Client: This site on a CGGC domain-containing protein from an unclassified Chloroflexota mixes greasy side chains with charged ones and exposed strand backbone. How does a binder cover the greasy parts while compensating the polar groups for the water they lose?

The target sequence is: MVKIGIIRCYENSERCAGWNCFPAMANRTGKFEGYDKIEIVGFDTCGGCGHGKADKIVKNAKKLKQHGAEVIHLGNCIVGDCPSRDIYIKELKKRVKLPIIERTHGGPTPEQMAAYRAAEEAKKAKAAAARKARRERAKAGK

The starting design, a 71-residue helical minibinder, is: GRYFPPKYLEKMRMFFTLVAQQRGIEDPKEAEEVAREFYEEFRRNGGRAKSDFDLFQRLLRFVERERRRRQ

Modelled complex:
């Protein structure tokens, strides 16, 4: 049995409840491949953006270690999207002294990826339409 | 404290179910029932926790209590 802690991006957690992390754990996919039995000891965040040289994420990781975590997985939202990811990984390895595994899940499915691309295209189309409408109002003397 | 809106907690219901199963409520229907009961109790009590970690610790305590009651 492996006792696992998960840390994800604080800002991303406002809109993501861990939707892809949990199926990956349950099915032993992504970065959970190879585990037999797992026990989740905590699900936390980096603590938010700031200038503290990773102090918040290290504090949260130490709390997970204190509650029995033997491995810490960093969410894809940190590893893929956080500007501080390299500093976080370095400081976690140095100051928490647990294995730090980058990512949780293997990424979105083809269907999820298609839905994301469609949403991005809709945003672009909406922005383009708003820009065109503004230009047409300016031509009309508004 | 951090507020967890009902729609957010609903999305977390799958996670609550998986944690319940990992902690010994192996039957999927029972695990889903425990997850729903935790969600309803947490929501009814204001839907706030000190942190994501605190929410998780409260879930673990709830699951352990339910596991013992069901055995």
């Amino acid at each position: 049995m492996v006792k696992i802690g998960i840390i994800r991006c604080y800002e991303n957690s406002e809109r993501c409840a861990g939707w892809n992390c949990f199926p990956a754990m349950a099915n032993r996919t992504g970065k959970f491949e190879g585990y037999d039995k797992i026990e989740i000891v905590g699900f936390d965040t980096c603590g938010g953006c700031g200038h503290g040289k990773a102090d918040k994420i290290v504090k949260n990781a130490k709390k997970l270690k204190q509650h029995g975590a033997e491995v810490i997985h960093l969410g894809n939202c940190i590893v893929g999207d956080c500007p501080s990811r390299d500093i976080y990984i370095k400081e976690l390895k140095k100051r928490v002294k647990l294995p730090i595994i980058e990512r949780t899940h293997g990424g979105p499915t083809p269907e999820q990826m298609a839905a994301y691309r469609a949403a991005e295209e809709a945003k672009k189309a909406k922005a383009a339409a708003a820009r065109k409408a503004r230009r047409e109002r300016a031509k009309a003397g508004k | 404290g951090r507020y967890f809106p009902p729609k957010y907690l609903e999305k977390m219901r799958m996670f609550f179910t998986l944690v319940a199963q990992q902690r010994g409520i192996e039957d999927p229907k029972e695990a889903e029932e425990v997850a729903r009961e935790f969600y309803e109790e947490f929501r009814r009590n204001g839907g706030r926790a000190k942190s994501d970690f605190d929410l998780f610790q409260r879930l673990l305590r709830f699951v352990e209590r339910e596991r013992r009651r069901r055995q």

Consultant: That depends on how each side chain fits its surroundings. All structures and binding changes here are computational predictions, not observations. Each mutant is built on the parent, the best design so far, and compared with it.

Client: Does the mutant with p.Arg23Tyr, p.Phe56Tyr and p.Leu60Ile hold the target more tightly?

Consultant: Seemingly not; its predicted grip loosens greatly, and no reliable bound structure emerges. In the parent, Arg23 on helix 1 forms a salt bridge with target Glu39, while Phe56 on helix 3 lies across target residues Ile40 to Phe43. Binder Leu60 only grazes that stretch. The tyrosines remove a charge and add a hydroxyl that may be hard to bury, but the three changes share the blame.

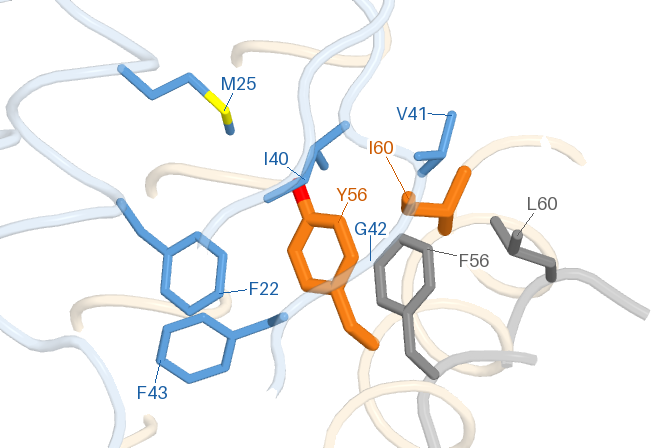
Binder changes p.Phe56Tyr and p.Leu60Ile, old side chains gray and new ones orange, with target residues including Ile40, Val41 and Phe43 in blue. Here and below, any dashes link polar atoms that lie close in one sampled model; the text counts only contacts that most of the models share.

Client: For p.Leu18Val, p.Gln57Tyr and p.Leu60Met, which way does binding move?

Consultant: Steeply downward in the prediction, with no trustworthy placement. The parent's Leu18 rests against target Phe22 and Ala26, and its Gln57 hydrogen-bonds to the backbone of target Val41. Valine is shorter than leucine and less suited to a helix, which may contribute, though its effect is not isolated.

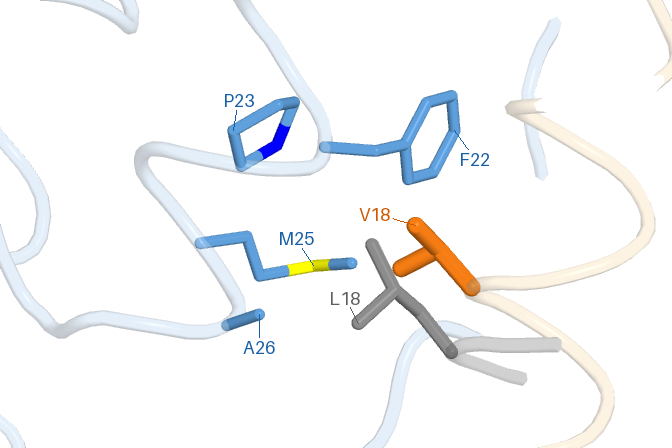
Binder change p.Leu18Val beside target Phe22, Pro23, Met25 and Ala26.

Client: Where does the mutant with p.Ser51Val, p.Asp52Thr and p.Phe53Thr land relative to the parent?

Consultant: Far below it, as modelled, with its position unresolved. Binder Ser51, in a loop, hardly reaches the target. Its neighbours do more: Asp52 pairs with target Arg8, and Phe53 nestles against target Lys63, Leu64 and His67. Threonine offers neither the charge nor the broad ring, so both interactions probably suffer.

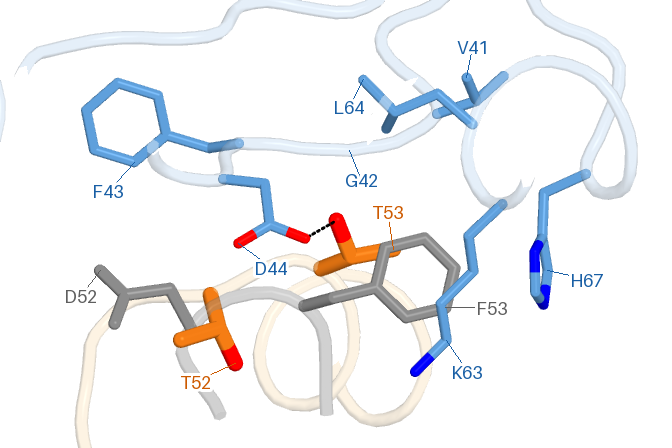
Binder changes p.Phe53Thr and p.Asp52Thr near target Asp44, Lys63, Leu64 and His67.

Client: Do p.Tyr8Phe, p.Lys11Tyr and p.Asp52Glu reduce the binder's hold?

Consultant: Yes, the predicted hold is much reduced, leaving no dependable complex. Binder Tyr8 hydrogen-bonds to target Arg8 and the backbone of target Ser13 and Cys16, and phenylalanine lacks the necessary hydroxyl. Glutamate keeps the charge of binder Asp52 but pushes it farther out, while Tyr11 adds bulk near target Trp19. Any of these could matter.

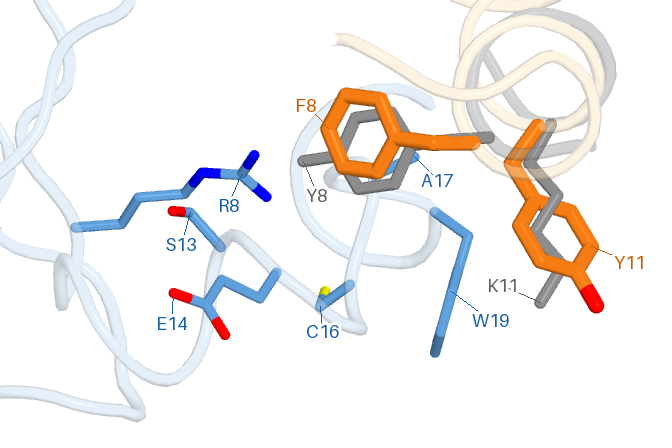
Binder changes p.Tyr8Phe and p.Lys11Tyr with target Arg8, Ser13, Cys16 and Trp19.

Client: Does p.Arg23Leu alone make a better or a worse binder?

Consultant: A far worse one, by prediction, with no convincing bound arrangement. Leucine can replace neither arginine's salt bridge to target Glu39 nor its hydrogen bond to the backbone of target Ile40. This single change suggests that those polar links anchor the interface.

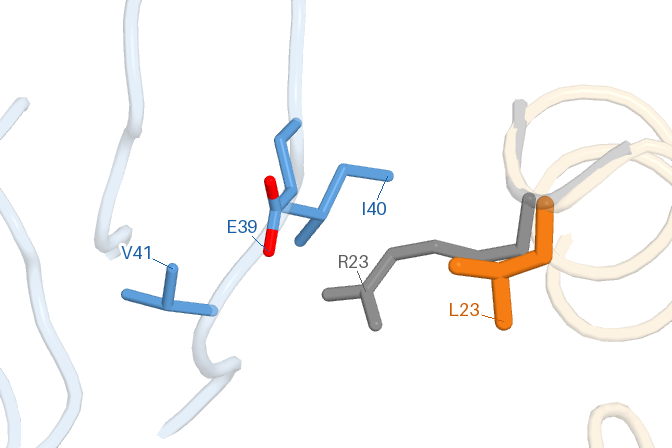
Binder change p.Arg23Leu beside target Glu39, Ile40 and Val41.

Client: Do p.Met12Tyr, p.Phe15Val and p.Gln22Val tighten the grip?

Consultant: Seemingly not; the computed grip stays similar, so the parent stays. Binder residue 12 trades contact with target Phe43 for contact with Ala17 and a hydrogen bond to Arg8, which loses its bond to binder Tyr8. Binder Val15 keeps target Phe22 and adds Ala17 and Gly18, while binder residue 22 moves from target Ile40 to Met25, Ala26 and Ile38. Helix 1 apparently can repack, with gains offsetting losses.

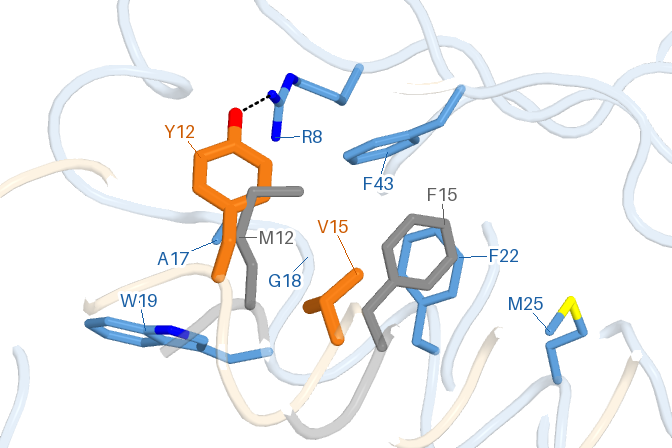
Binder changes p.Phe15Val and p.Met12Tyr among target Arg8, Ala17, Phe22 and Phe43.

Client: Which direction does binding take with p.Met12Phe, p.Leu18Val and p.Asp52Met?

Consultant: Predicted binding deteriorates sharply, and the new contacts are uncertain. Methionine cannot keep the salt bridge from binder Asp52 to target Arg8. The other changes reshape side chains that meet target Phe43 and Phe22, so the missing charge is only one candidate.

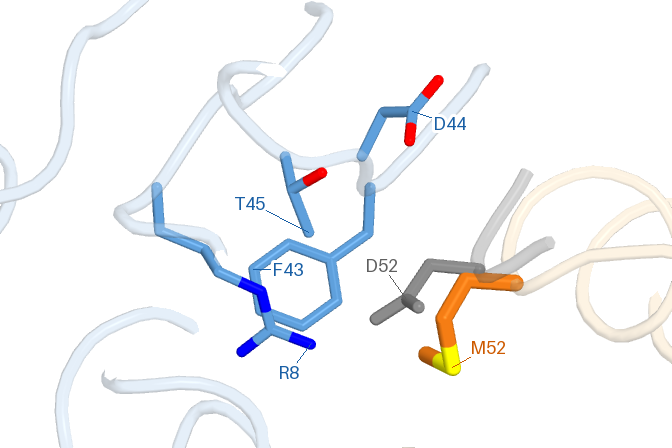
Binder change p.Asp52Met near target Arg8, Phe43, Asp44 and Thr45.

Client: Where does p.Gln22Gly land against the parent?

Consultant: Far below it in the prediction, without a settled placement. Binder Gln22 leans on target Ile40. Since valine is tolerated here alongside other changes, the amide seems dispensable. More likely, glycine leaves a gap or makes helix 1 too flexible.

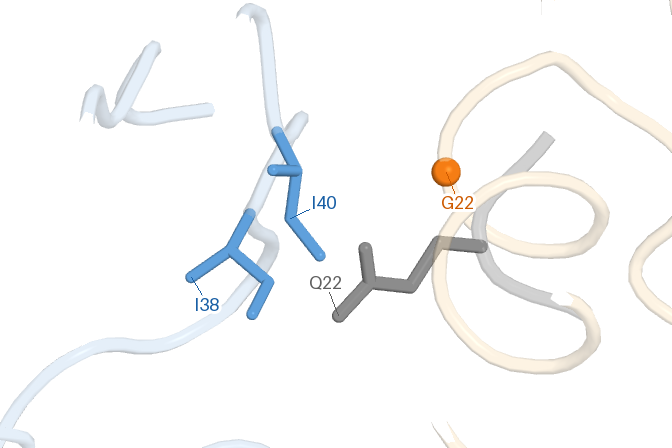
Binder change p.Gln22Gly beside target Ile38 and Ile40.

Client: Do p.Leu18Val, p.Asp52Thr and p.Phe53Trp weaken the hold?

Consultant: Yes, the modelled hold weakens greatly, and no credible complex forms. Tryptophan may be too large for the space binder Phe53 occupies beside target Leu64 and His67. However, this mutant also shortens binder Leu18 and removes the charge facing target Arg8, so ring size is not tested alone.

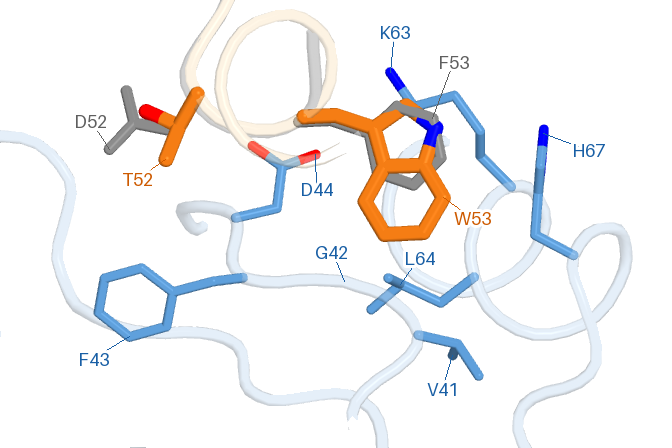
Binder changes p.Phe53Trp and p.Asp52Thr, with the mutant laid onto the parent's pose, near target Asp44, Lys63, Leu64 and His67.

Client: Is the binder better or worse with p.Phe15Met?

Consultant: Better, by prediction, and this mutant becomes the parent. Both side chains reach from helix 1 to target Phe22, so the contacts alone don't explain the gain. Flexible methionine may fit against that ring more comfortably than a second rigid ring does.

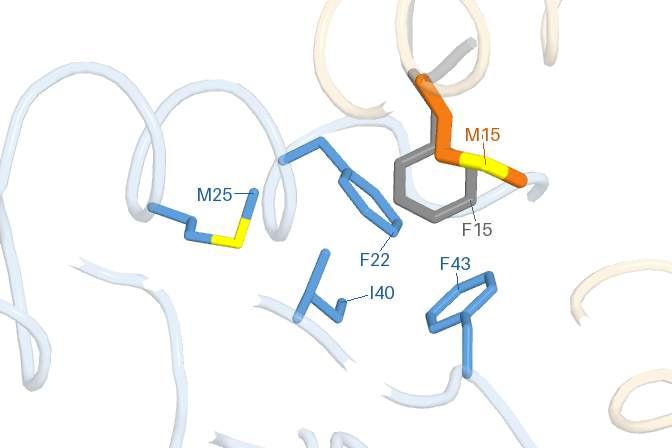
Binder change p.Phe15Met among target Phe22, Met25, Ile40 and Phe43.

Client: Does p.Leu60Pro give a tighter hold?

Consultant: Seemingly not; the expected grip is far looser, with no clear way of docking. Binder Leu60 only brushes target Val41, so little direct contact is at stake. Proline lacks the backbone hydrogen a helix needs and probably distorts helix 3, which carries binder Asp52, Phe53 and Phe56.

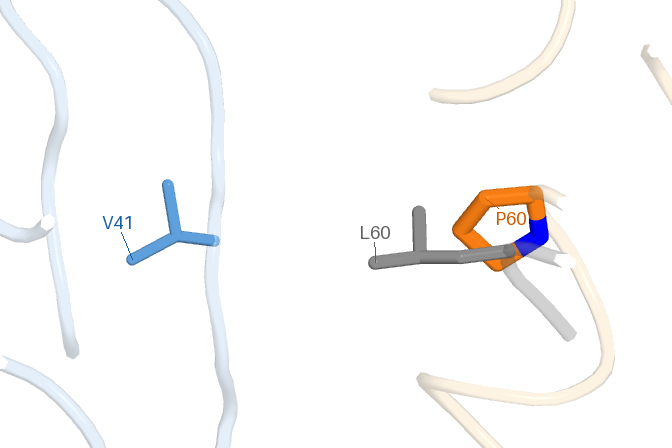
Binder change p.Leu60Pro near target Val41.

Client: With p.Lys11Leu, p.Arg23Leu and p.Phe53Gln, which way does binding go?

Consultant: Far downward, as computed, and the bound structure is unreliable. The loss of binder Arg23, already damaging alone, may be enough. The other changes alter side chains lying against target Trp19 and the target helix bearing Leu64 and His67, at unknown individual cost.

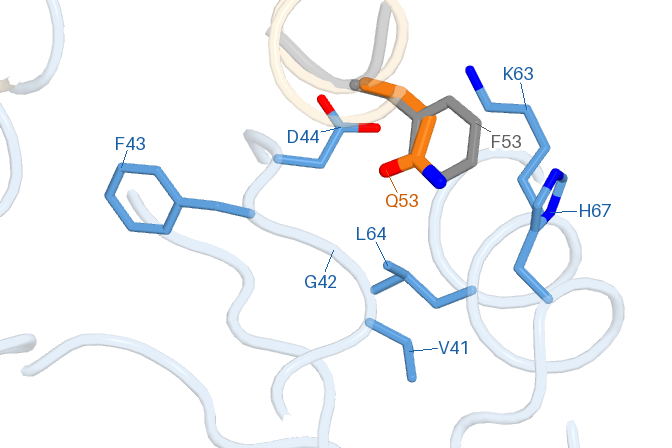
Binder change p.Phe53Gln, with the mutant laid onto the parent's pose, near target Lys63, Leu64 and His67.

Client: Where does p.Lys11Glu stand relative to the parent?

Consultant: Above it in predicted binding, so it is carried forward with Met15. Glutamate rests against target Trp19, as lysine does. Elsewhere, binder Arg2 gains a hydrogen bond to the backbone of target Ser13, binder Met12 and Leu18 pick up target Phe43 and Met25 respectively, and binder Phe53 loses target Asp44. Reversing the charge may ease repulsion within the positively charged helix 1 and help it seat; no new salt bridge to the target appears.

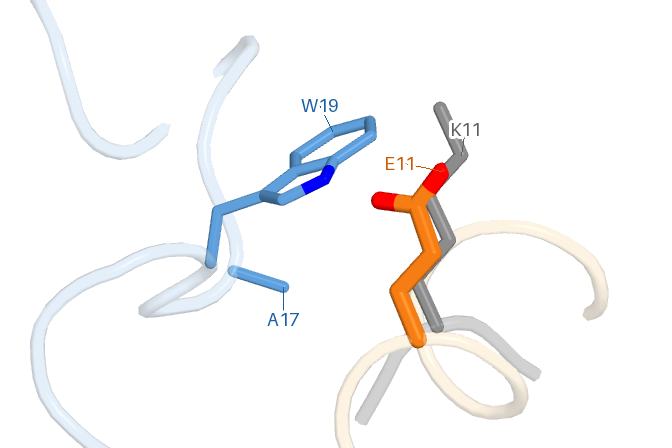
Binder change p.Lys11Glu beside target Ala17 and Trp19.

Client: Does p.Lys7Arg reduce the hold?

Consultant: No, the predicted hold is about the same, and the change is not kept. Binder Lys7 has no lasting target contact. Arginine reaches target Lys123, but this brings like charges together, and binder Leu18 loses target Met25. These effects may cancel.

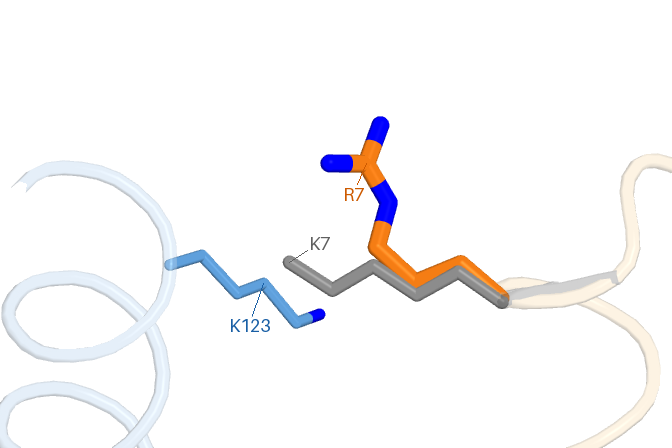
Binder change p.Lys7Arg, with the old binder laid onto the new pose, near target Lys123.

Client: Do p.Tyr39Arg, p.Leu55Phe and p.Gln57Arg make a better or a worse binder?

Consultant: A better one, as modelled, and all three pass into the parent. Binder residue 57 exchanges its hydrogen bond to the backbone of target Val41 for packing against target His67. Binder Met12, Met15 and Gln22 also gain contact with target Ala17, Phe43 and Ile38 respectively. Binder positions 39 and 55, on helices 2 and 3, make no steady target contact before or after, but could adjust the fold, so no single change earns the credit.

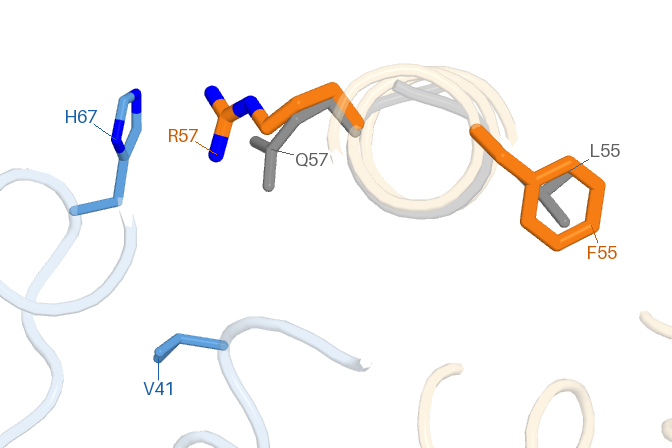
Binder changes p.Gln57Arg and p.Leu55Phe with target Val41 and His67.

Client: Does the p.Glu64Arg mutant hold on more tightly?

Consultant: Seemingly not; its computed grip stays similar, and the parent is retained. Neither side chain at this helix 3 position engages the target, which probably explains why even a charge reversal matters little.

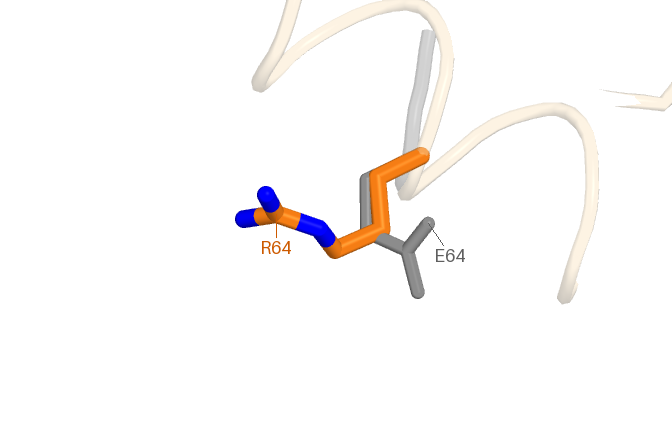
Binder change p.Glu64Arg, with no target residue close enough to be drawn.

Client: What direction does binding take with p.Tyr8Ser, p.Met14Tyr and p.Phe53Lys?

Consultant: Strongly downward in the prediction, with no dependable placement. Serine keeps a hydroxyl but is probably too short to make the hydrogen bonds of binder Tyr8. Binder Met14, which lies against target Phe22 and Pro23, gives way to a bulky ring, and Lys53 would put a positive charge near target Lys63. Their contributions can't be separated.

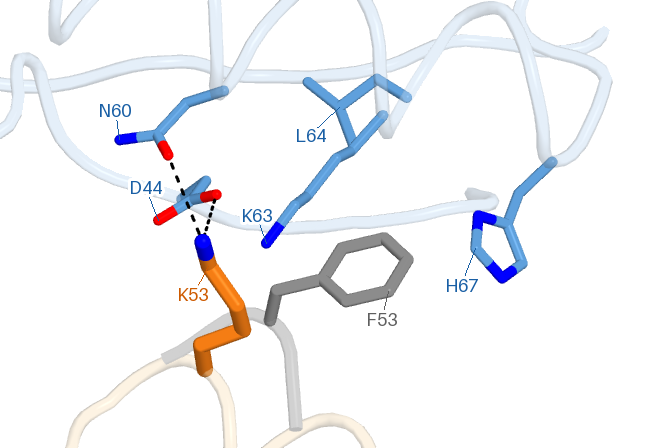
Binder change p.Phe53Lys among target Asp44, Asn60, Lys63, Leu64 and His67.

Client: Where does p.Glu32Asp land?

Consultant: On par with the parent, by prediction, and it is not adopted. Neither acid on helix 2 has a steady target partner. Binder Glu11 loses its contact with target Trp19, suggesting that this contact contributes little.

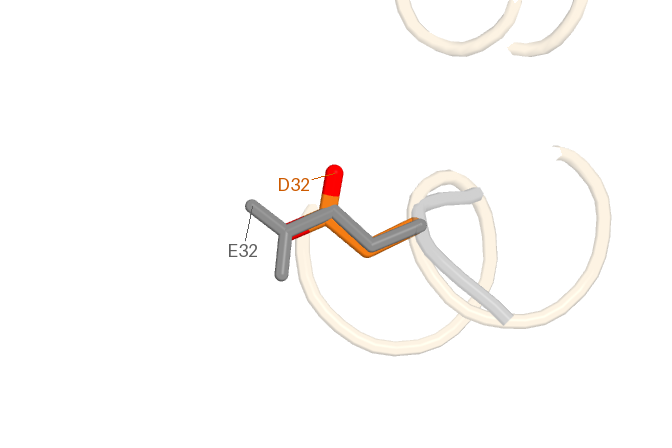
Binder change p.Glu32Asp, with no target residue near enough to show.

Client: Which design is best overall?

Consultant: The one carrying p.Lys11Glu, p.Phe15Met, p.Tyr39Arg, p.Leu55Phe and p.Gln57Arg. It is predicted to bind far better than the starting design, with a confidently modelled interface.

Its sequence is: GRYFPPKYLEEMRMMFTLVAQQRGIEDPKEAEEVAREFREEFRRNGGRAKSDFDFFRRLLRFVERERRRRQ

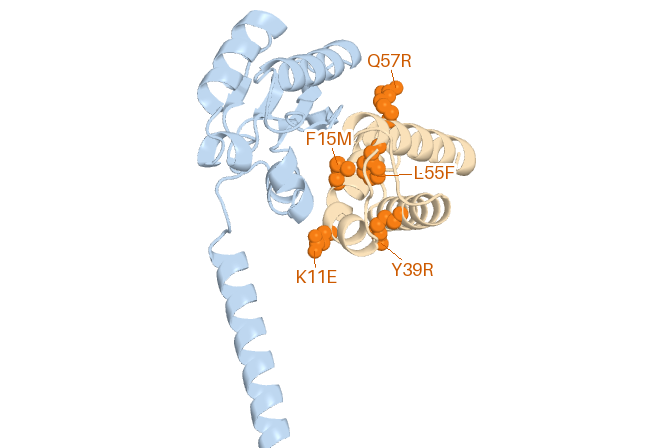
The whole final complex, target pale blue and binder pale orange, with side chains that differ from the start as orange spheres.

Client: What does this target want from a binder?

Consultant: The predictions favor a hydrophobic centre with polar anchors around it. Binder Met12, Met14, Met15 and Leu18 cover the patch around target Phe22 and Phe43, with methionine preferred over phenylalanine at binder position 15. Binder Phe56 lies across target Ile40 to Phe43, while binder Phe53 and Arg57 meet the target helix at His67. Glutamate is favored over lysine at binder position 11.

Among the anchors, single changes support arginine at binder position 23, facing target Glu39, and a side chain at binder position 22, where glutamine ends up hydrogen-bonding to the backbone of target Ile38 and Ile40. Binder Tyr8 and Asp52 offer target Arg8 a hydroxyl and a negative charge. They look worth keeping, as do binder Leu18, Phe53 and Phe56, though that evidence comes only from combined changes.

The predictions argue against stripping those polar groups, replacing the two helix 3 rings that face the target, or putting glycine or proline into the binding helices, even where the original side chain scarcely meets the target.